# Side-chain edits to a minibinder against ArsR

The target is the regulatory protein ArsR from Chrysiogenaceae, and the sequence used here may represent a single domain of it.

Target sequence: MEEYRGQYTLIGEVAKALAHPTRLFILELIARKRVCVQDIVDMTSYDQSTISRHLGILASTGIVTAQRCGHRIYYRVKHPCIMNFFTCARVFLDEEHAEKLTQLRRQSKSA

Starting binder, 85 residues: PTPDEFAKKQFDELISQVDSGDVKKELKKMEKKMAKILNEADEKAKNPKGKSKEELEEEVQKDQMRALAILAMAMIFVEQLNEDN

In silico complex, binder last:
């Protein structure tokens, strides 16, 4: 089925977009309330160009959408089901893999 | 690509970025888990077993989200590991 194979390509692109702690934080901010770039800049230590780049990545993969309102561009989560990612990530963090990876990372630091 | 081929491609890239055999082994376990989840989702899509279209789409979407989380968390872990070194 051609659409299923295209879905795997999109899953990979979405995973890359979500695989950044700053982008996950921005996504949670957008999910809680309607925000523009300046709002996110004010809430973080990053400059506007960095925030705009992260928002661009989230928008280009279809995770968020931009809407112009007056002189500002506001962002929202395009499909609320994407927030289930955070639920799934918490389950992963509670599993044996996350514990083992954390232990292995600590072992790497001590060397 | 099949779920196995897709998972292998994604995780081979991650495995190439790490040196520890123990880390590689754990990443390989995560690859197999992701592939299993995606294979099960594909089988549900082919064989509805009396489920409505909406019920089936919701179940497949949840499975895809689980696979996504596994891959994204693996990517974050490898990035953090390399930053520590």
């Amino acid at each position: 089925m051609e659409e299923y194979r295209g879905q795997y390509t999109l899953i990979g692109e979405v995973a890359k977009a979500l695989a950044h702690p700053t982008r996950l934080f921005i996504l949670e901010l957008i999910a809680r309330k309607r925000v523009c770039v300046q709002d996110i800049v004010d809430m973080t230590s990053y400059d506007q160009s960095t925030i705009s780049r992260h928002l661009g990545i989230l928008a280009s993969t279809g995770i968020v959408t931009a809407q112009r309102c007056g002189h500002r561009i506001y962002y929202r989560v395009k499909h609320p089901c994407i927030m289930n990612f955070f639920t799934c990530a918490r389950v992963f963090l509670d599993e044996e893999h996350a514990e083992k990876l954390t232990q292995l990372r600590r072992q790497s630091k001590s060397a | 690509p099949t779920p196995d081929e897709f998972a292998k491609k994604q995780f081979d890239e991650l495995i190439s970025q790490v040196d520890s055999g123990d880390v590689k082994k754990e990443l390989k376990k995560m690859e197999k888990k992701m592939a299993k989840i995606l294979n099960e989702a594909d089988e549900k899509a082919k064989n509805p077993k009396g489920k409505s279209k909406e019920e089936l789409e919701e179940e497949v979407q949840k499975d895809q989200m689980r696979a996504l989380a596994i891959l994204a968390m693996a990517m974050i872990f490898v990035e953090q590991l390399n930053e520590d070194n």

The site is mostly helical and draws on both ends of the target chain. The N-terminal part supplies Tyr8 and a nonpolar stretch of Ile11, Val14, Ala15, Leu18 and Ala19. The C-terminal part runs from Cys81 through Phe85, Cys88 and Phe92 to Leu101, Leu104 and Arg105. The starting binder meets this surface mainly with its third helix.

All structures and binding outcomes described here come from computation, and none has been measured. Each trial is compared with the reference, the best design up to that point, which is initially the starting binder.

## Trial 1: Asp42Gln

Asp42Gln leaves predicted binding about unchanged and is not kept. In the binder's second helix, Asp42 forms a hydrogen bond with target Tyr8, whereas the longer, neutral glutamine only grazes that ring. Binder Met73 also loses contact with target Phe85. Neither interaction appears to count for much here.

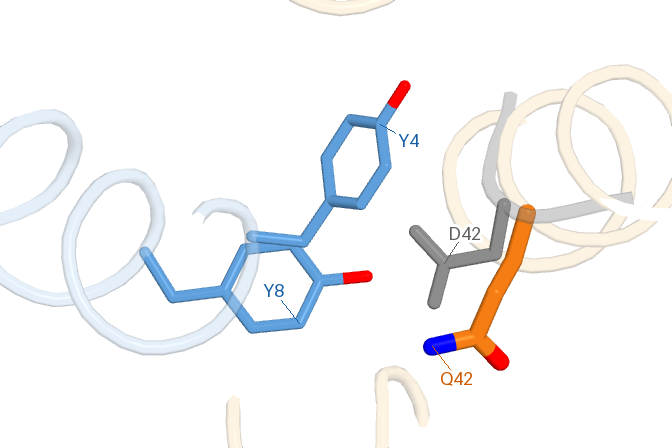
Asp42Gln beside target Tyr4 and Tyr8, with the old side chain in gray, the new one in orange and target residues in blue. Each close-up shows one of several predicted models, with close polar atoms joined by dashes; the text counts only contacts that most of the models share.

## Trial 2: Glu26Ile

The predicted effect of Glu26Ile is negative, so the reference stands. Binder Glu26, in the second helix, hydrogen-bonds to target His97 and lies against Lys100 and Leu101. Isoleucine cannot form that bond, which may explain the loss, although the variant has no reliable modelled pose to check this against.

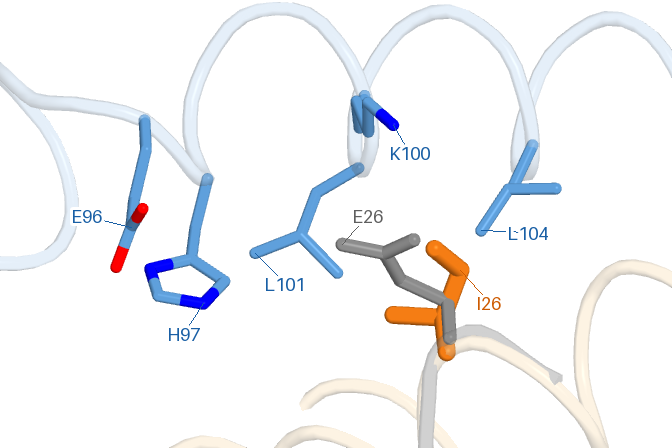
Glu26Ile with target His97, Lys100, Leu101 and Leu104.

## Trial 3: Phe77Gln

Phe77Gln reduces predicted binding and is set aside. The original ring extends from the binder's third helix onto target Leu101. Where the glutamine sits is uncertain, but a polar amide is plausibly a poorer partner for leucine than a broad hydrophobic ring.

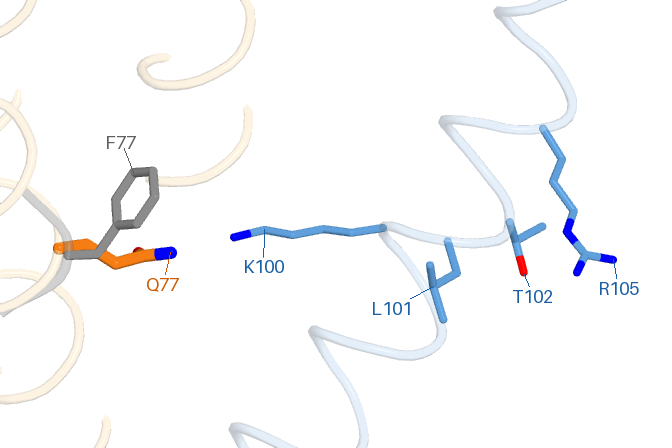
Phe77Gln with target Lys100, Leu101 and Arg105.

## Trial 4: Leu68Trp/Ile76Leu

With Leu68Trp/Ile76Leu, predicted binding is reduced, and neither edit is retained. In the third helix, binder Leu68 nestles among target Val14, Ala15, Leu18 and Phe85, while binder Ile76 touches target Ala19. Tryptophan may be too bulky for the space that Leu68 fills. However, the variant cannot be placed with confidence, and the effects of the two edits cannot be separated.

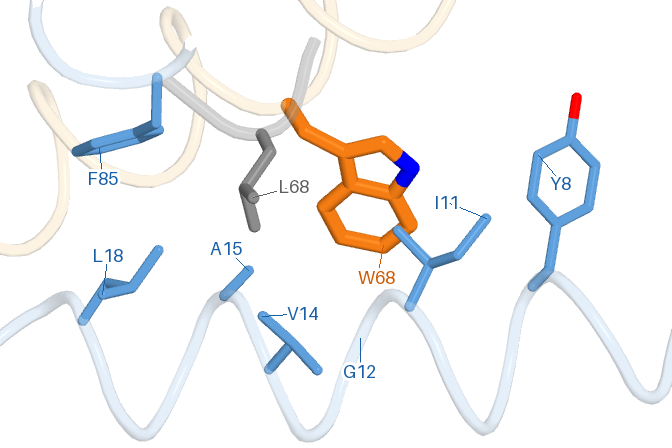
Leu68Trp among target Ile11, Val14, Ala15, Leu18 and Phe85.

## Trial 5: Ala69Glu

Ala69Glu has a negative predicted effect, and alanine stays. Its methyl group, on the third helix, rests against target Phe85 and Cys88. No dependable pose emerges for the variant, but forcing a longer, charged side chain into this nonpolar contact is a likely cost.

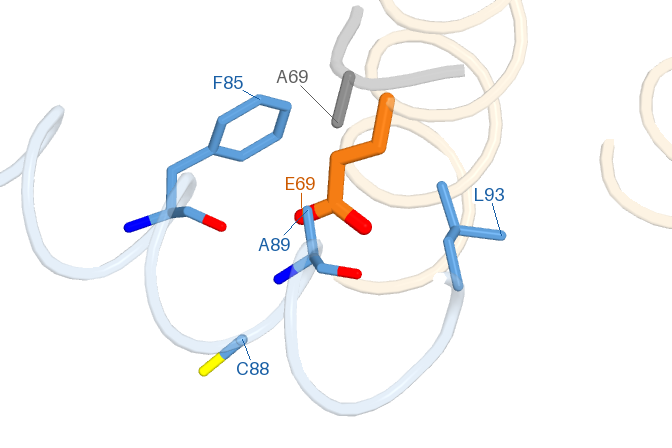
Ala69Glu with target Phe85, Cys88, Ala89 and Leu93.

## Trial 6: Lys62Met

Lys62Met improves predicted binding and becomes the reference. Lysine at this third-helix position has no lasting contact with the target, while methionine lies against target Asn84. A flexible, uncharged chain probably settles onto the surface more readily than one whose charged tip prefers water. Gains elsewhere may contribute: binder Glu26 reaches target Leu104, and binder Asp42 touches and hydrogen-bonds to target Tyr4.

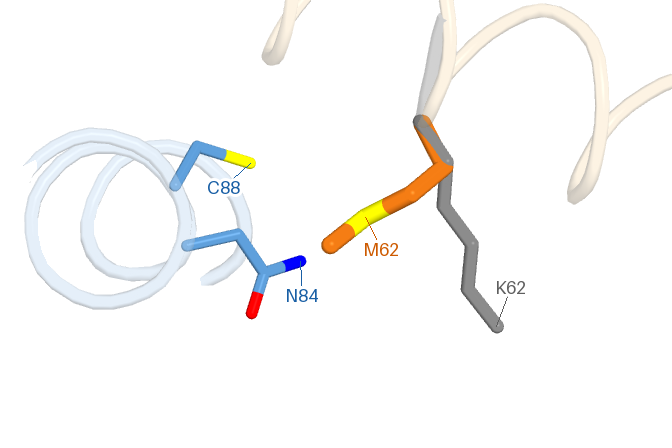
Lys62Met with target Asn84 and Cys88.

## Trial 7: Met62Tyr

Predicted binding is reduced by Met62Tyr, so methionine remains. The tyrosine meets target Cys88 instead of Asn84. This suggests that a rigid ring follows the local surface less well than methionine does, and that removing lysine's charge may be only part of the benefit.

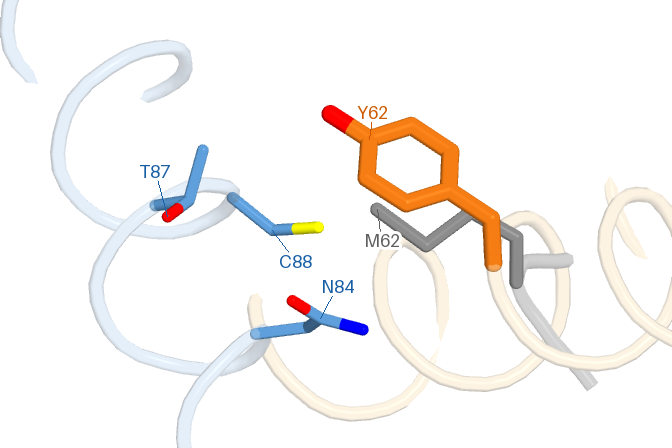
Met62Tyr with target Asn84, Thr87 and Cys88.

## Trial 8: Leu71Ala

For Leu71Ala the predicted effect is negative, and the edit is dropped. Binder Leu71, in the third helix, covers target Ala15. The variant's modelled arrangement is unreliable, but with so small a partner on the target, the binder probably needs a longer side chain to bridge the gap.

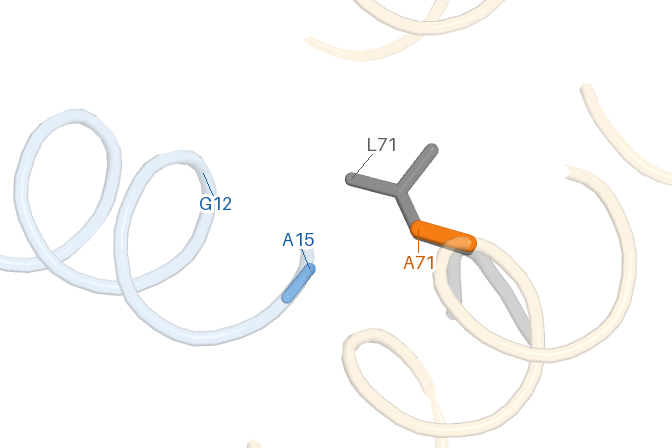
Leu71Ala with target Gly12 and Ala15.

## Trial 9: Ala72Val

Ala72Val has a positive predicted effect and joins Lys62Met in the reference. Alanine at this third-helix position touches target Ala15 and Phe85. Valine keeps both and extends to Leu18 and Ala19, so its added methyl groups appear to fill spare hydrophobic space.

Other contacts shift too. Binder Met30 reaches target Leu101, binder Phe77 reaches target Arg105, and binder Gln61 hydrogen-bonds to target Asn84. Binder Pro1 and Met73 lose touch with target Arg5 and Ala89, respectively.

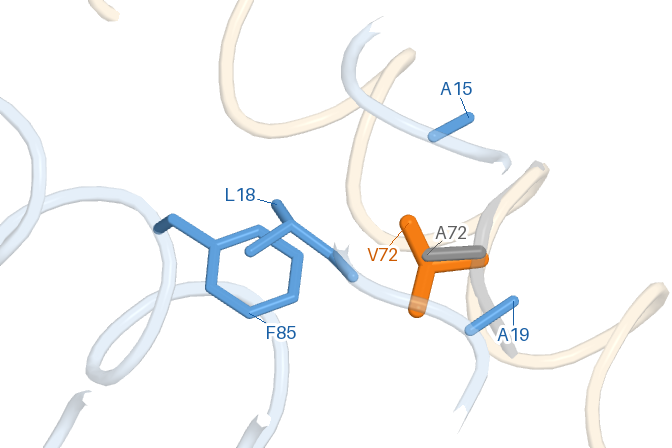
Ala72Val among target Ala15, Leu18, Ala19 and Phe85.

## Trial 10: Gln64Tyr/Leu81Val

Predicted binding is essentially unchanged with Gln64Tyr/Leu81Val, and this third-helix pair is not adopted. Tyrosine keeps glutamine's contact with target Ile11, leans on Tyr8 and hydrogen-bonds to the backbone of Tyr4. Valine gives up leucine's packing against target Arg105, only brushing it and Ser108. Contacts near the binder's N-terminus also rearrange, and binder Asp42 loses its bond to target Tyr8. The gains and losses may cancel, or they may all be minor.

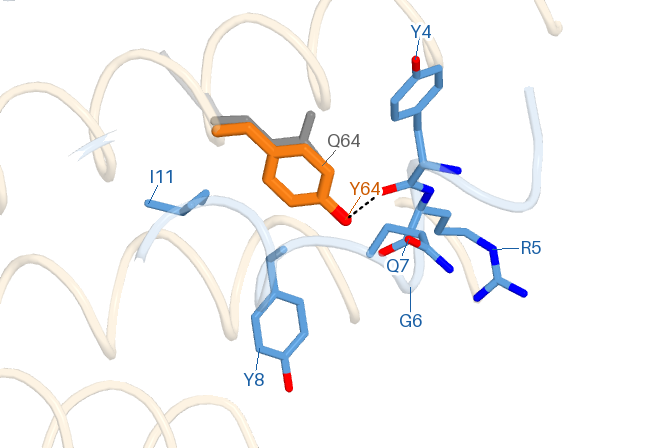
Gln64Tyr with target Tyr4, Gln7, Tyr8 and Ile11.

## Trial 11: Ala69Pro/Gln80Glu

Ala69Pro/Gln80Glu greatly reduces predicted binding, and the reference holds. Proline touches target Phe85, Cys88 and Ala89, just as alanine does. Farther along the third helix, glutamate replaces glutamine's hydrogen bond to target Arg105 with a salt bridge. Elsewhere, the binder gains packing on target Phe92 and Leu93 but loses its hydrogen bond to target Asn84.

These contacts do not explain so large a drop. Proline lacks the backbone NH that a helix uses for hydrogen bonding, making it the likelier cause, though neither edit is tested alone.

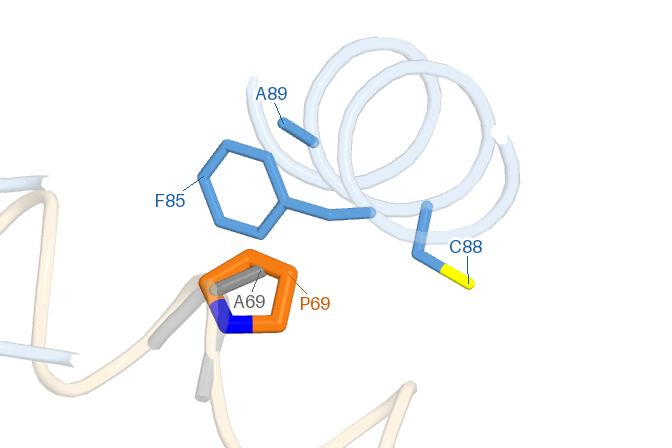
Ala69Pro with target Phe85, Cys88 and Ala89.

## Trial 12: Leu81Ile

The predicted effect of Leu81Ile is neutral, so the reference keeps leucine. Both isomers rest against target Arg105 and presumably offer it similar nonpolar surface. Binder Ile70 picks up target Phe92, while binder Val23, Met30 and Gln64 lose contacts, with little net consequence.

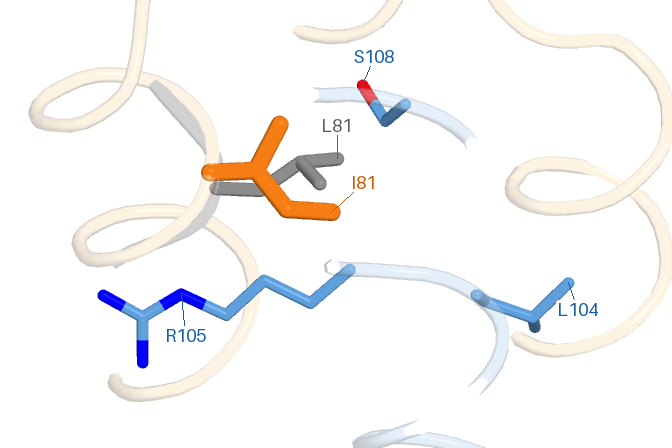
Leu81Ile with target Leu104, Arg105 and Ser108.

## Trial 13: Ala69Leu/Leu81Thr

Ala69Leu/Leu81Thr has a strongly negative predicted effect and is discarded. Binder Leu69 retains alanine's partners and adds target Phe92, while the smaller, polar Thr81 scarcely reaches target Arg105. Binder Gln80 also loses its hydrogen bond to that arginine, and contacts with target Ile11 and Lys109 lapse. Crowding at position 69 would fit the other results there, but threonine may share the responsibility.

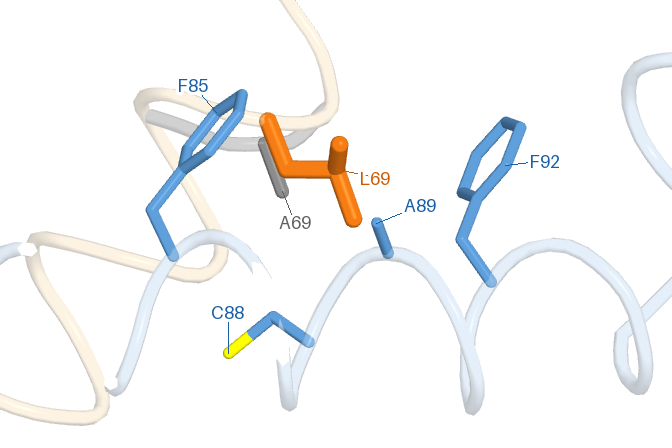
Ala69Leu with target Phe85, Cys88, Ala89 and Phe92.

## Trial 14: Met73Ile

Predicted binding is improved by Met73Ile, which is carried forward. In the reference, this third-helix methionine touches only target Phe92, whereas isoleucine also engages Ala89 and Leu93. Its compact, branched shape seems to fit this nonpolar patch better.

Binder Lys33 and Ile70 also gain contact with target Phe92, as does binder Phe77 with target Leu104. Binder Met30 leaves target Leu101, and binder Gln61 loses its bond to target Asn84.

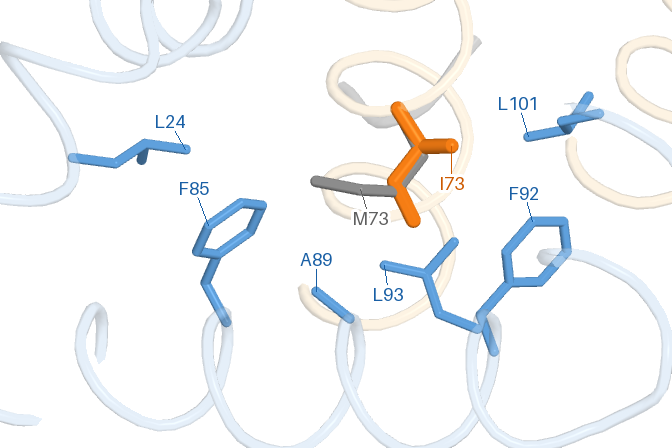
Met73Ile with target Phe85, Ala89, Phe92 and Leu93.

## Trial 15: Ala45Ile

Ala45Ile makes no appreciable difference to predicted binding and is left out. The reference's alanine, in the second helix, has no consistent target partner, while isoleucine reaches target Tyr4. Extra packing at this edge of the site appears to be worth little.

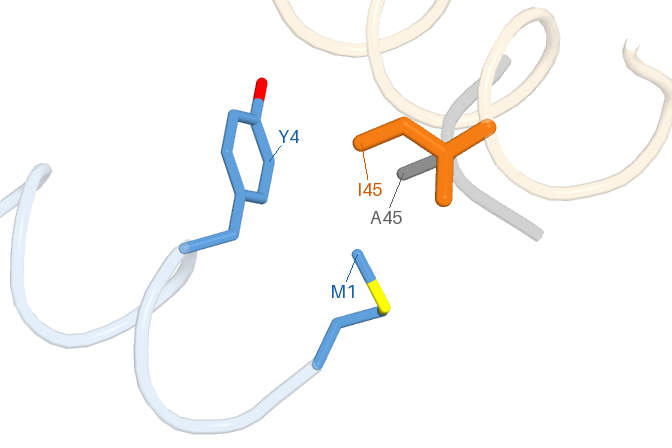
Ala45Ile with target Met1 and Tyr4.

## Trial 16: Phe77Leu

Phe77Leu reduces predicted binding, so phenylalanine stays. The ring spans target Leu101 and Leu104, but leucine holds on to neither. Binder Gln80 also disengages from target Arg105, and binder Phe6 from target Gly12. Since both glutamine and leucine fall short, the position seems to need the ring's reach as well as its hydrophobicity.

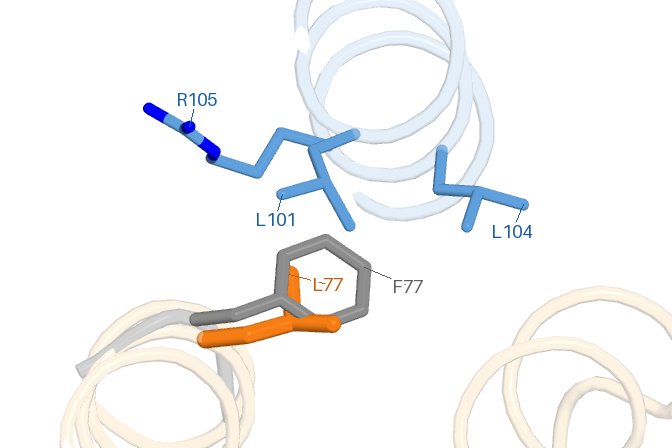
Phe77Leu with target Leu101, Leu104 and Arg105.

## Trial 17: Leu68Phe/Val72Ile

With Leu68Phe/Val72Ile, predicted binding is sharply reduced, and both edits are rejected. Binder Phe68 keeps target Ile11, Val14, Ala15 and Leu18 but loses Phe85, while binder Ile72 has the same partners as valine. Binder Pro3 and Phe6 lose contacts in the target's N-terminal region, although binder Pro1, Met65 and Ile76 gain some. Enlarging two residues a helical turn apart may overfill their shared groove, but the loss cannot be assigned to either alone.

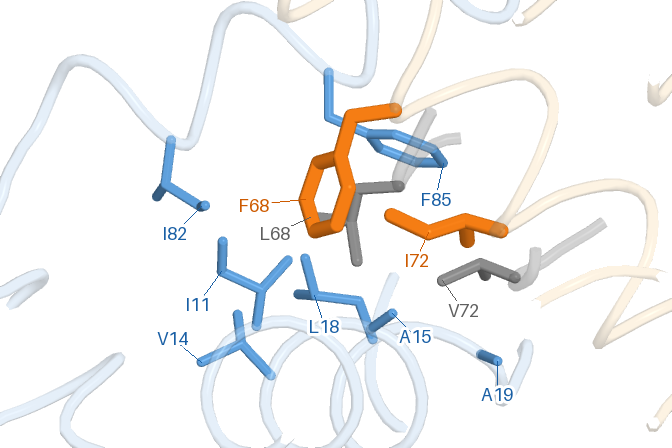
Leu68Phe/Val72Ile among target Ile11, Val14, Ala15, Leu18, Ala19 and Phe85.

## Trial 18: Glu79Gln/Leu81Ile

The predicted effect of Glu79Gln/Leu81Ile is positive, and both edits enter the reference. Binder Glu79, in the third helix, has no stable target contact, whereas glutamine hydrogen-bonds to the backbone of target Ala19. Its amide can donate a hydrogen bond, which a carboxylate cannot. Binder Ile81 lies against target Arg105 as leucine does. Elsewhere, binder Glu26 gains target Leu101, binder Phe6 loses target Gly12, and binder Gln80 loses its bond to target Arg105.

Because Leu81Ile alone is neutral in trial 12, Glu79Gln probably supplies the gain, though that comparison uses an earlier reference.

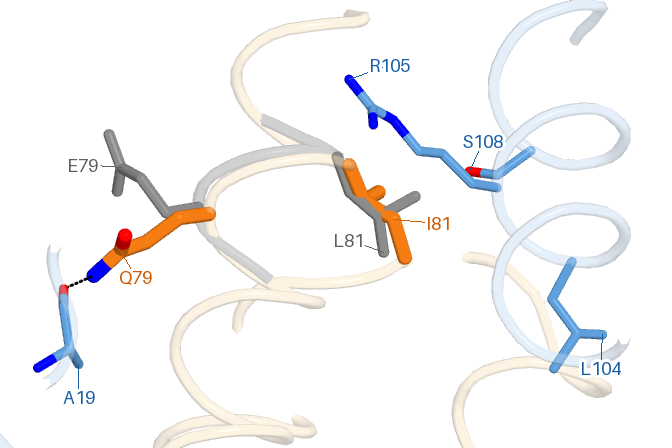
Glu79Gln/Leu81Ile with target Ala19, Leu104, Arg105 and Ser108.

## The best design

The best design overall carries Lys62Met/Ala72Val/Met73Ile/Glu79Gln/Leu81Ile. Its predicted binding is greatly improved over that of the starting binder, and its interface is modelled with confidence.

Final sequence: PTPDEFAKKQFDELISQVDSGDVKKELKKMEKKMAKILNEADEKAKNPKGKSKEELEEEVQMDQMRALAILVIAMIFVQQINEDN

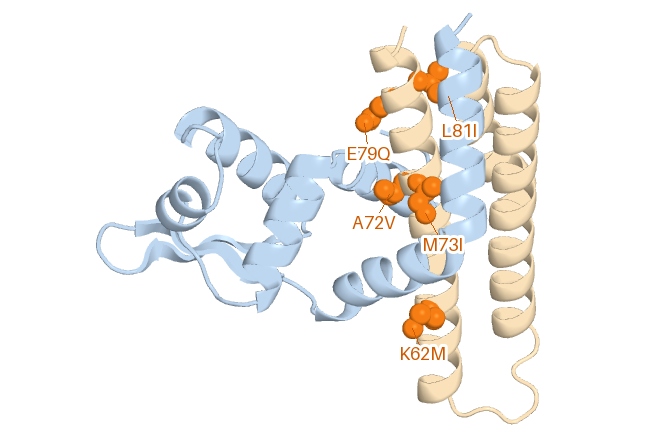
The whole final complex, with the target in pale blue, the binder in pale orange and side chains that differ from the start as orange spheres.

## What this target wants from a binder

The predictions favor a binder whose third helix presents closely sized nonpolar side chains. Binder Leu68, Leu71 and Val72 cover the surface around target Ala15, Leu18 and Phe85. Binder Ile73 fits against target Ala89, Phe92 and Leu93, and the ring of binder Phe77 reaches target Leu101 and Leu104. Position 69 does best as alanine, since every variant that replaces it fares worse.

Around this core, the predictions favor a flexible, uncharged methionine at binder position 62, a hydrogen-bonding glutamate at 26 facing target His97, and probably an amide at 79 for the backbone of target Ala19. Binder position 81 accepts leucine or isoleucine, and edits facing target Tyr4 and Tyr8 show little net effect.

On the binder, the predictions argue against shortening Leu71, removing the ring at 77, placing tyrosine at 62 or introducing a negative charge at 69. Paired edits also suggest avoiding proline or added bulk at 69, aromatic residues at 68, and enlarging 68 and 72 together.